# Editing a minibinder against PaaJ

The target is phenylacetate-CoA oxygenase subunit PaaJ: MVTTSAPRETTSRESAGHESAPRGATRLEEELRALAGAVPDPELPVLTLAELGVLRGLHVTGPGRVEVELTPTYTGCPAVEAMSADIERVLHEHGQAEVSVRTVLSPAWSTDDITAEGRRKLQEFGIAPPRPTGPAGPVMVGLAIRCPHCGSTETTLISRFSSTACKALRRCEACREPFDHFKEL

The starting binder has 68 residues: NRILRILESLEKELTSPLRQRIRELFDRIDRGGGDDDDELEAEIIRLHRLYNRIRIFFYRLRNRVRRQ

The site combines strands bearing the target's Ile158, Leu169, Arg171 and Arg176 to Asp180 with loops around Pro45 and Ser163 and a helix carrying Phe125. The binder's first helix faces the strands, while its second runs from the strands toward Phe125 and Pro45. All structures and binding effects here are computed predictions, and none has been measured.

Each step edits the binder and compares it with the incumbent, the best design so far.

## 1. Arg23 and Asn52

What happens with tyrosine in place of Arg23 and methionine in place of Asn52? Predicted affinity is higher, and this design becomes the incumbent. Arg23 lay against the target's Arg176 and formed a salt bridge with its Glu177; tyrosine rests on Glu177 and hydrogen-bonds to it. Position 52 trades hydrogen bonds to the target's Ser163 and Asp180 for packing against Phe125, Ile127 and Ser163. Flexible, nonpolar methionine plausibly suits that largely hydrophobic patch, but neither edit can claim the gain alone.

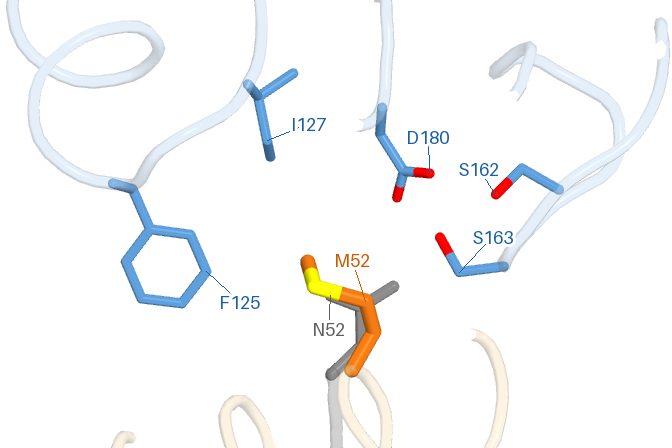
Methionine in place of Asn52 near target Phe125, Ile127, Ser163 and Asp180, with the old side chain gray, the new orange and the target's residues blue. Here and below, any dashes link polar atoms that lie close in one sampled model; only those that persist from model to model count as bonds in the text.

## 2. Asp30

How does asparagine fare in place of Asp30, on the first helix? It comes out behind in the prediction. Aspartate forms a salt bridge with the target's Arg171, which asparagine only grazes. The two are nearly the same shape, so the missing charge is the likely cause.

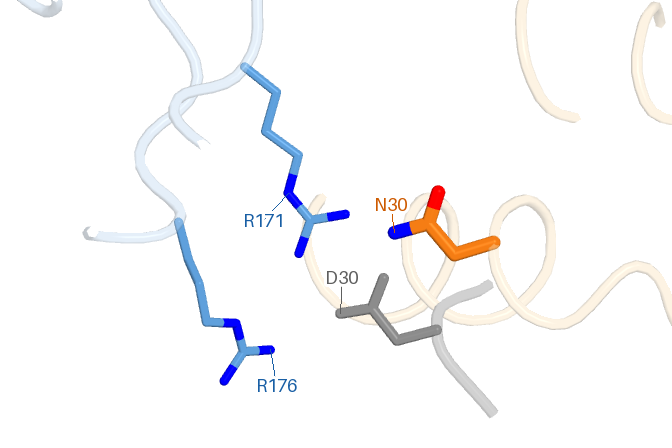
Asparagine in place of Asp30, beside target Arg171 and Arg176.

## 3. Arg49

What about phenylalanine in place of Arg49, on the second helix? Predicted affinity is about the same, so the incumbent stays. Arginine lies along the target's Ser162 and hydrogen-bonds to its backbone, whereas the ring leans on Ser163. One loop contact seems to substitute for another.

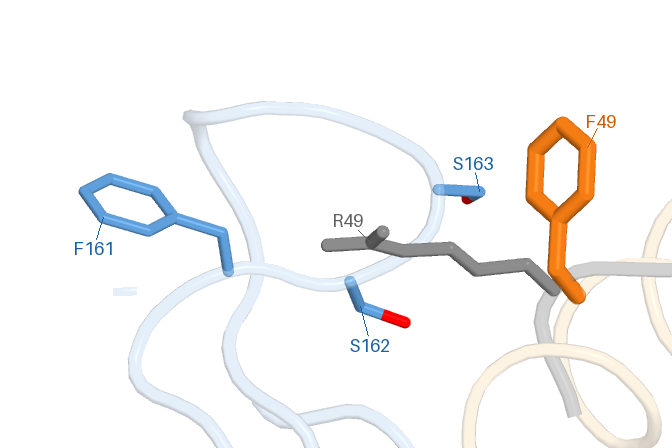
Phenylalanine in place of Arg49, with target Phe161, Ser162 and Ser163.

## 4. Arg19 and Phe26

Where does serine in place of Arg19, with tyrosine in place of Phe26, leave the design? It is far inferior by the score. Serine reduces a salt bridge with the target's Glu177 to a hydrogen bond, while touching Pro178. Phe26 sits against the target's Ile158, Arg171 and Pro178; tyrosine leaves Pro178 and hydrogen-bonds to the Leu157 backbone. Binder Asp27 also loses its salt bridge to target Arg176, and Tyr23 changes partners, suggesting that the first helix shifts.

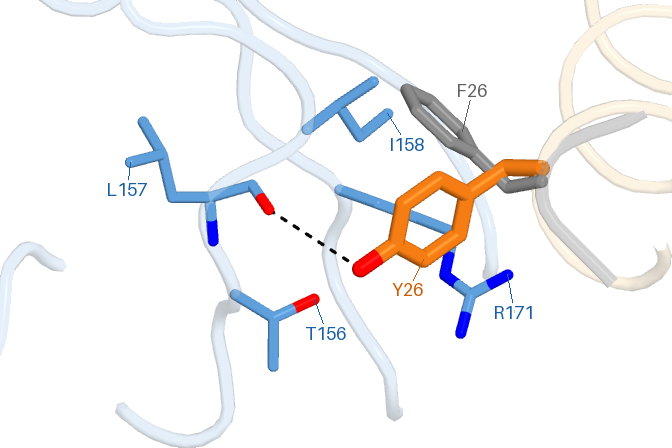
Tyrosine in place of Phe26 near target Leu157, Ile158 and Arg171, with the old binder laid onto the new pose.

## 5. Asp30 and Ile45

What follows from tyrosine in place of Asp30 and threonine in place of Ile45? The predicted effect is negative. Tyrosine gives up the salt bridge to the target's Arg171 for a hydrogen bond to Glu173 and contact with Arg176. Ile45 rests on the target's Ser159, while the smaller, polar threonine only brushes Ser159, Phe161 and Leu169. Either edit could be responsible.

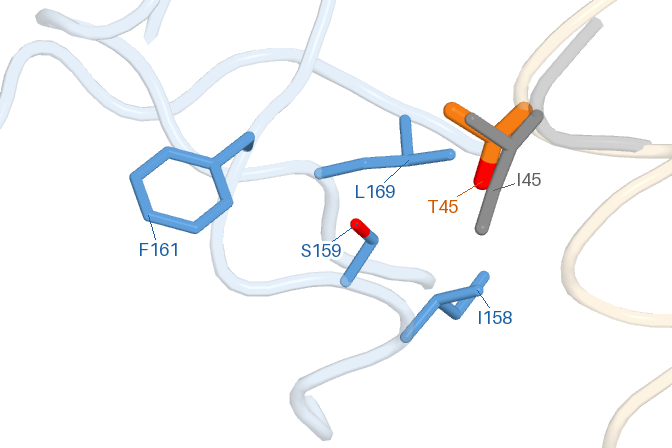
Threonine in place of Ile45, among target Ile158, Ser159, Phe161 and Leu169.

## 6. Asp30

And tyrosine in place of Asp30 by itself? Predicted affinity is lower. The bridge to the target's Arg171 disappears, and the ring finds no lasting partner. This edit suffices for a loss, so step 5 says little about threonine.

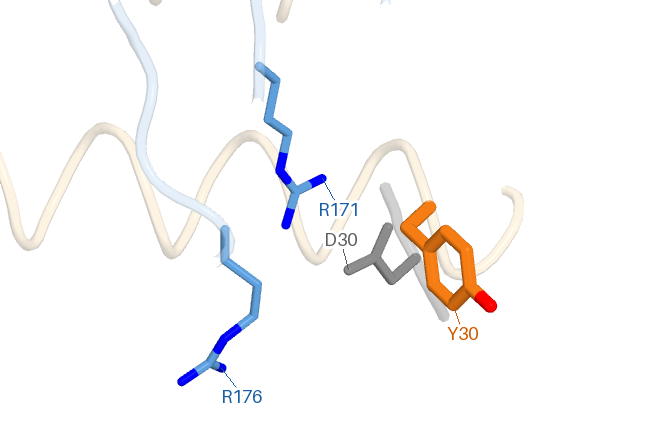
Tyrosine in place of Asp30, near target Arg171 and Arg176.

## 7. Phe26, His48 and Ile54

What comes of tryptophan in place of Phe26, phenylalanine in place of His48 and valine in place of Ile54? The design is about level by the score and is not kept. Tryptophan retains the target's Ile158, Arg171 and Pro178. Phe48 forfeits histidine's hydrogen bond to the target's Asp180 but extends its packing from Leu169 and Asp180 to Pro178 and Phe179. Position 54 stays out of contact. These edits may each be neutral, or may cancel.

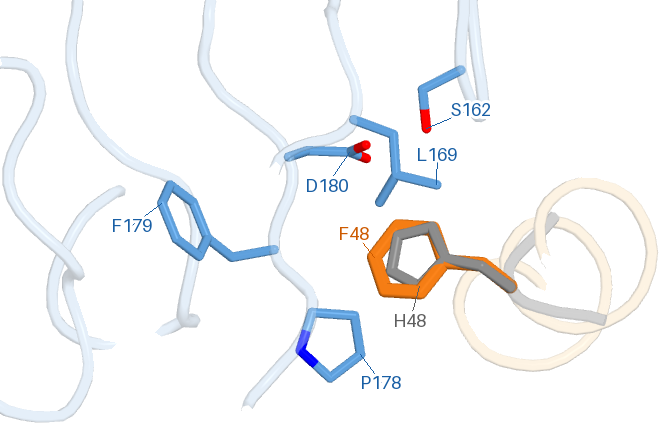
Phenylalanine in place of His48, with target Leu169, Pro178, Phe179 and Asp180.

## 8. Phe26 and Asp30

How does tryptophan in place of Phe26 fare alongside glycine in place of Asp30? The pair comes out far behind in the prediction. Tryptophan now holds the target's Ile158 and Arg171 but misses Pro178. Glycine cannot bridge to Arg171 and tends to destabilize helices. Since tryptophan was tolerated in step 7, suspicion falls on glycine or the combination.

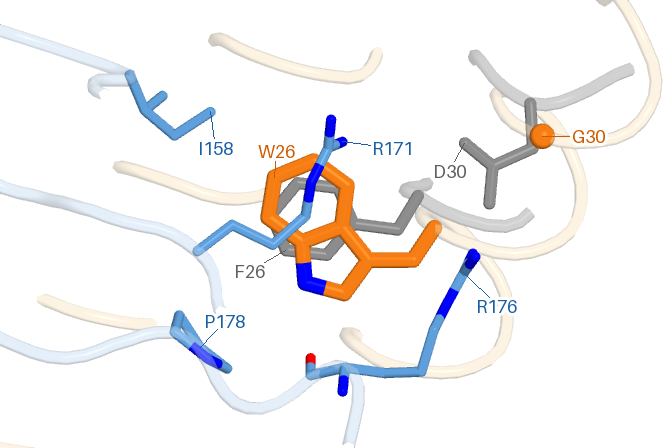
Tryptophan in place of Phe26 and glycine in place of Asp30, near target Ile158, Arg171, Arg176 and Pro178.

## 9. Arg19 and Met52

What do leucine in place of Arg19 and glutamine in place of Met52 do? The predicted effect is roughly nil, and the incumbent stands. Leucine exchanges the salt bridge with the target's Glu177 for nonpolar contact with Pro178. Glutamine loosens methionine's packing, only skimming the target's Phe125 and Asp180. Neither the bridge nor the methionine appears indispensable, at least in this pairing.

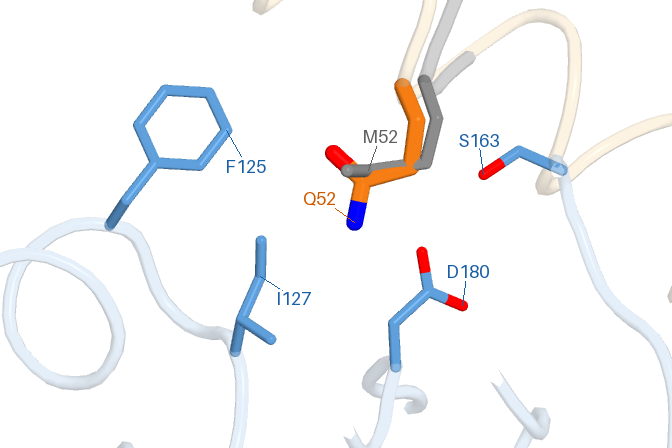
Glutamine in place of Met52, with target Phe125, Ile127, Ser163 and Asp180.

## 10. Tyr23, Asp27 and Asp30

What about tryptophan in place of Tyr23, valine in place of Asp27 and tyrosine in place of Asp30? Predicted affinity is much lower. Tryptophan lies on the target's Arg176, abandoning the hydrogen bond to Glu177. Valine loses the salt bridge to Arg176, and tyrosine the one to Arg171. Removing both acids opposite these arginines plausibly explains a larger loss than in step 6, though tryptophan may contribute.

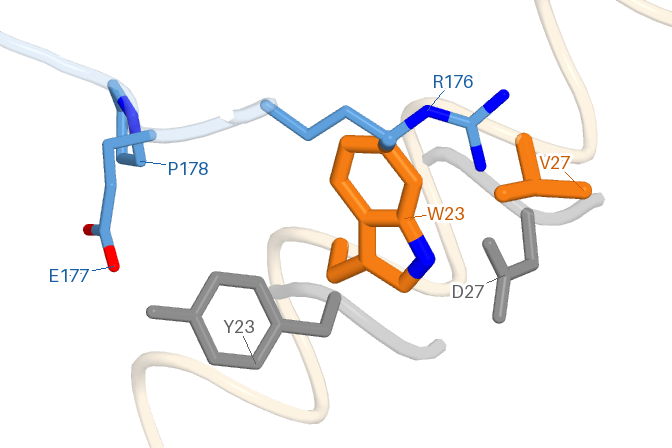
Tryptophan in place of Tyr23 and valine in place of Asp27, beside target Arg176, Glu177 and Pro178.

## 11. Tyr23, Ile56 and Arg60

What changes with leucine in place of Tyr23, leucine in place of Ile56 and threonine in place of Arg60? Predicted affinity hardly moves, and the edits are dropped. Leu23 leaves the target's Glu177 and grazes Arg176. Leu56 keeps the target's Phe125 but loses Pro45. The short Thr60 gives up a hydrogen bond to the target's Pro42 backbone and scarcely reaches Pro45. The contacts do not explain why these losses cost so little.

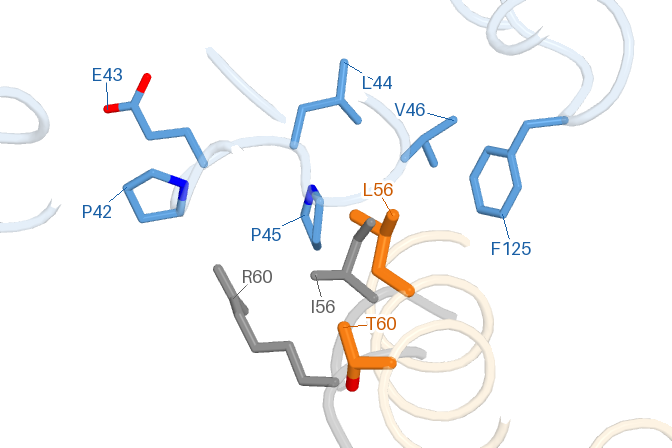
Leucine in place of Ile56 and threonine in place of Arg60, near target Pro42, Pro45 and Phe125.

## 12. Arg49

How does tyrosine do in place of Arg49? It draws level in the prediction, leaving the incumbent unchanged. Like phenylalanine, it trades the target's Ser162 for Ser163, and its hydroxyl adds no hydrogen bond. Arginine's bond to the backbone again looks replaceable.

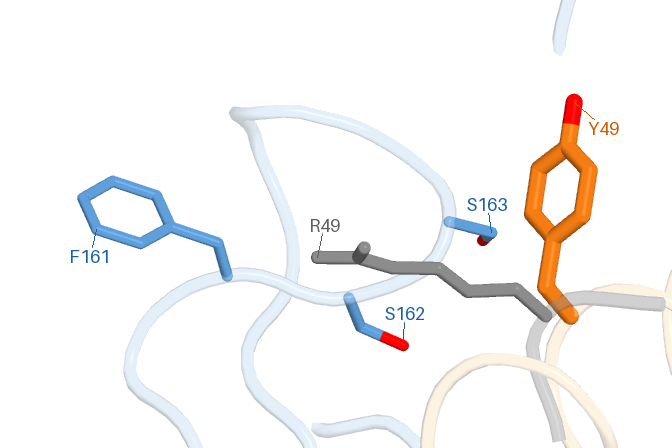
Tyrosine in place of Arg49, with target Phe161, Ser162 and Ser163.

## 13. Arg49, Ile56 and Arg60

What results from glutamate in place of Arg49, histidine in place of Ile56 and lysine in place of Arg60? The design is inferior by the score. Glu49 moves from the target's Ser162 to Ser163, and Lys60 keeps Pro45 but loses the Pro42 hydrogen bond; similar changes were tolerated earlier. His56 still meets the target's Pro45 and Phe125. A polar ring on that hydrophobic surface, or the reversed charge at 49, may be the cost.

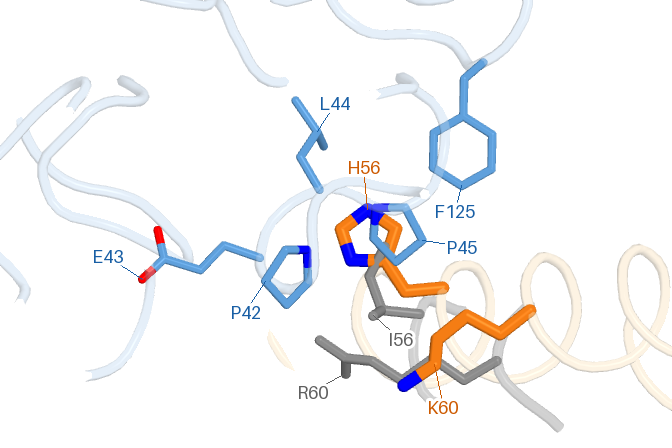
Histidine in place of Ile56 and lysine in place of Arg60, near target Pro42, Pro45 and Phe125.

## 14. Phe26

What does histidine do in place of Phe26? The predicted effect is negative. It keeps the target's Ile158 and Arg171, even hydrogen-bonding to the latter, but loses Pro178. As with tyrosine in step 4, a new polar bond seems poor compensation for a hydrophobic ring spanning all three.

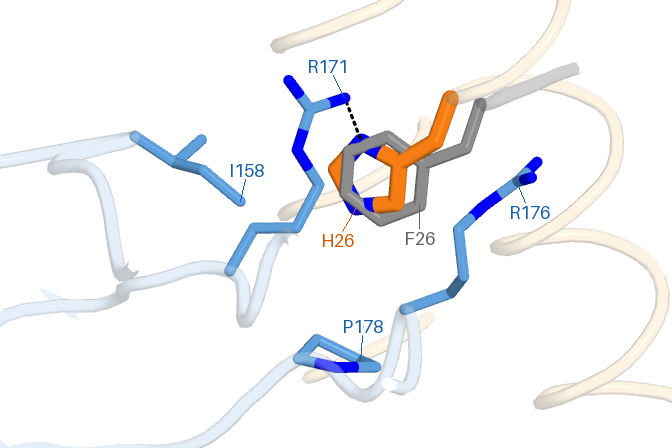
Histidine in place of Phe26, among target Ile158, Arg171, Arg176 and Pro178.

## 15. Arg19 and Asp30

And isoleucine in place of Arg19, with serine in place of Asp30? This design comes out behind in the prediction. Both salt bridges go: isoleucine leaves the target's Glu177 to brush Pro178, and serine hardly reaches Arg171. Earlier steps make position 30 the likelier cause, though it is not isolated here.

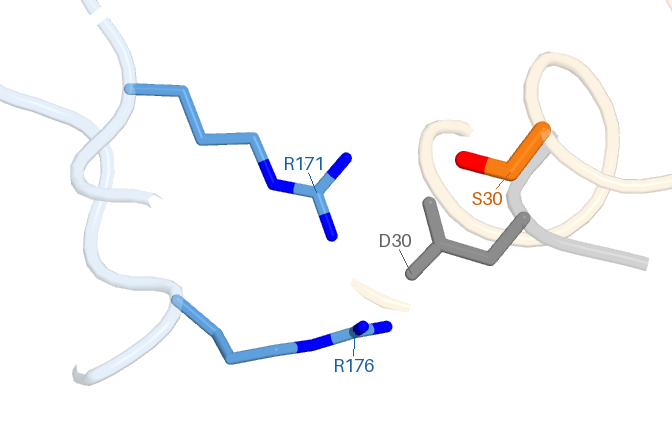
Serine in place of Asp30, beside target Arg171 and Arg176.

## 16. Ile45

What happens with valine in place of Ile45? Predicted affinity is higher, making this the new incumbent. Isoleucine's contact with the target's Ser159 gives way to light touches on Ser159, Phe161, Ser162 and Leu169. A smaller nonpolar side chain may let the helix settle more comfortably, but the contacts alone do not account for the gain.

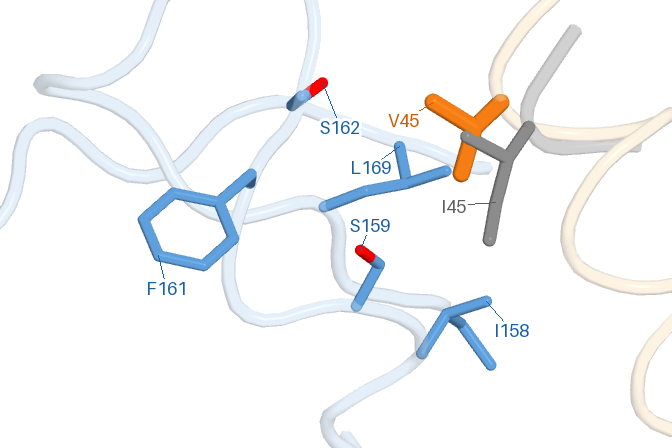
Valine in place of Ile45, among target Ser159, Phe161, Ser162 and Leu169.

## 17. Lys12, His48 and Leu50

What comes of glutamate in place of Lys12, phenylalanine in place of His48 and glutamate in place of Leu50? The design is superior by the score, and all three edits carry forward. Phe48 again trades the hydrogen bond to the target's Asp180 for a broader seat across Leu169, Pro178, Phe179 and Asp180. Positions 12 and 50, on the first and second helices, have no stable target contact before or after, though glutamates might help by offsetting the binder's positive charge. Phe48 accompanied no gain in step 7, so the credit stays with the group.

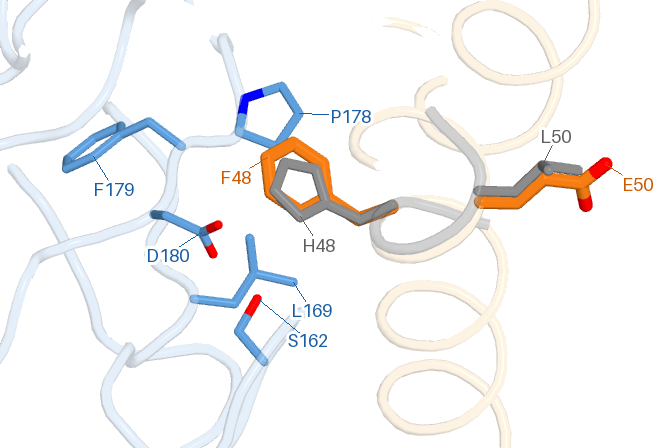
Phenylalanine in place of His48 and glutamate in place of Leu50, with target Leu169, Pro178, Phe179 and Asp180.

## 18. Phe26, Arg49 and Arg55

What follows from alanine in place of Phe26 and glutamine in place of both Arg49 and Arg55? The predicted effect is strongly negative, and the incumbent holds. Alanine loses the target's Ile158 and Pro178 and only skims Arg171. The glutamines still touch the target's Ser163 and Phe125, respectively, but lose the hydrogen bonds to the Ser162 and Phe125 backbones. Binder Asp30 also loses a salt bridge to target Arg176. The missing ring is the leading suspect, without being isolated.

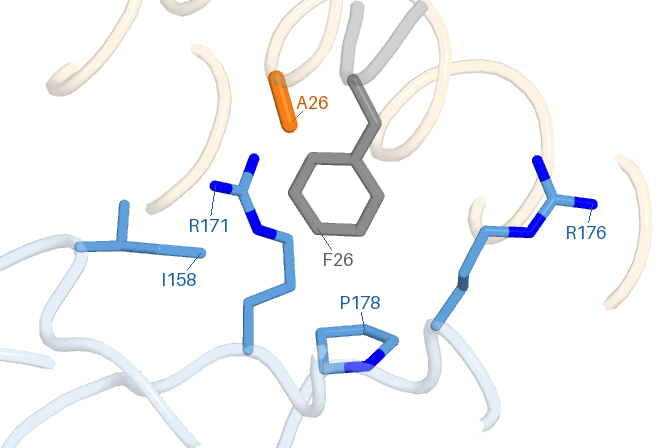
Alanine in place of Phe26, near target Ile158, Arg171, Arg176 and Pro178.

## The resulting design

The best design is that of step 17, carrying Glu12, Tyr23, Val45, Phe48, Glu50 and Met52. It comes out far ahead of the start in the prediction, with a confidently modelled interface.

Its sequence is: NRILRILESLEEELTSPLRQRIYELFDRIDRGGGDDDDELEAEIVRLFREYMRIRIFFYRLRNRVRRQ

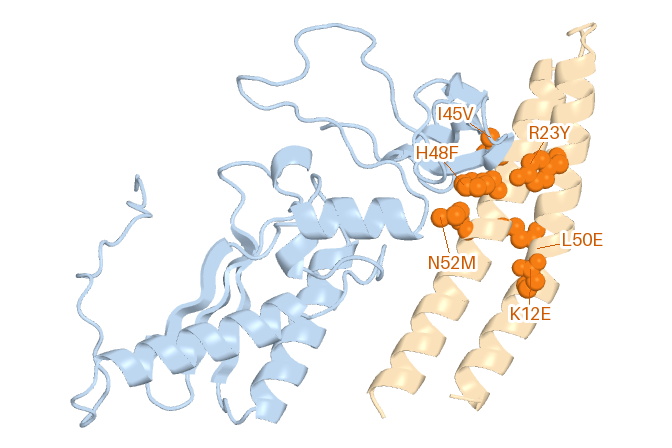
The final complex, with the target pale blue, the binder pale orange and side chains that differ from the start as orange spheres.

## What this target wants

On the binder's first helix, the predictions favor a hydrophobic ring at 26 spanning the target's Ile158, Arg171 and Pro178, and aspartate at 30 facing Arg171. Asp27, paired with target Arg176, looks worth keeping, although it was never edited alone.

On the second helix, they favor valine over isoleucine at 45. Phe48 over the target's Leu169 and Pro178, and Met52 against its Phe125 and Ile127, have support only in combinations, as does Tyr23 on the first helix. Binder Arg55, Ile56 and Tyr59 complete the cover over target Phe125 and Pro45, where nonpolar bulk at 56 seems the safer choice. Position 49 accepts arginine or an aromatic ring, while 19, 23, 52 and 60 show some latitude.

Above all, the predictions argue against removing the negative charge at 30, or putting a smaller or more polar side chain at 26.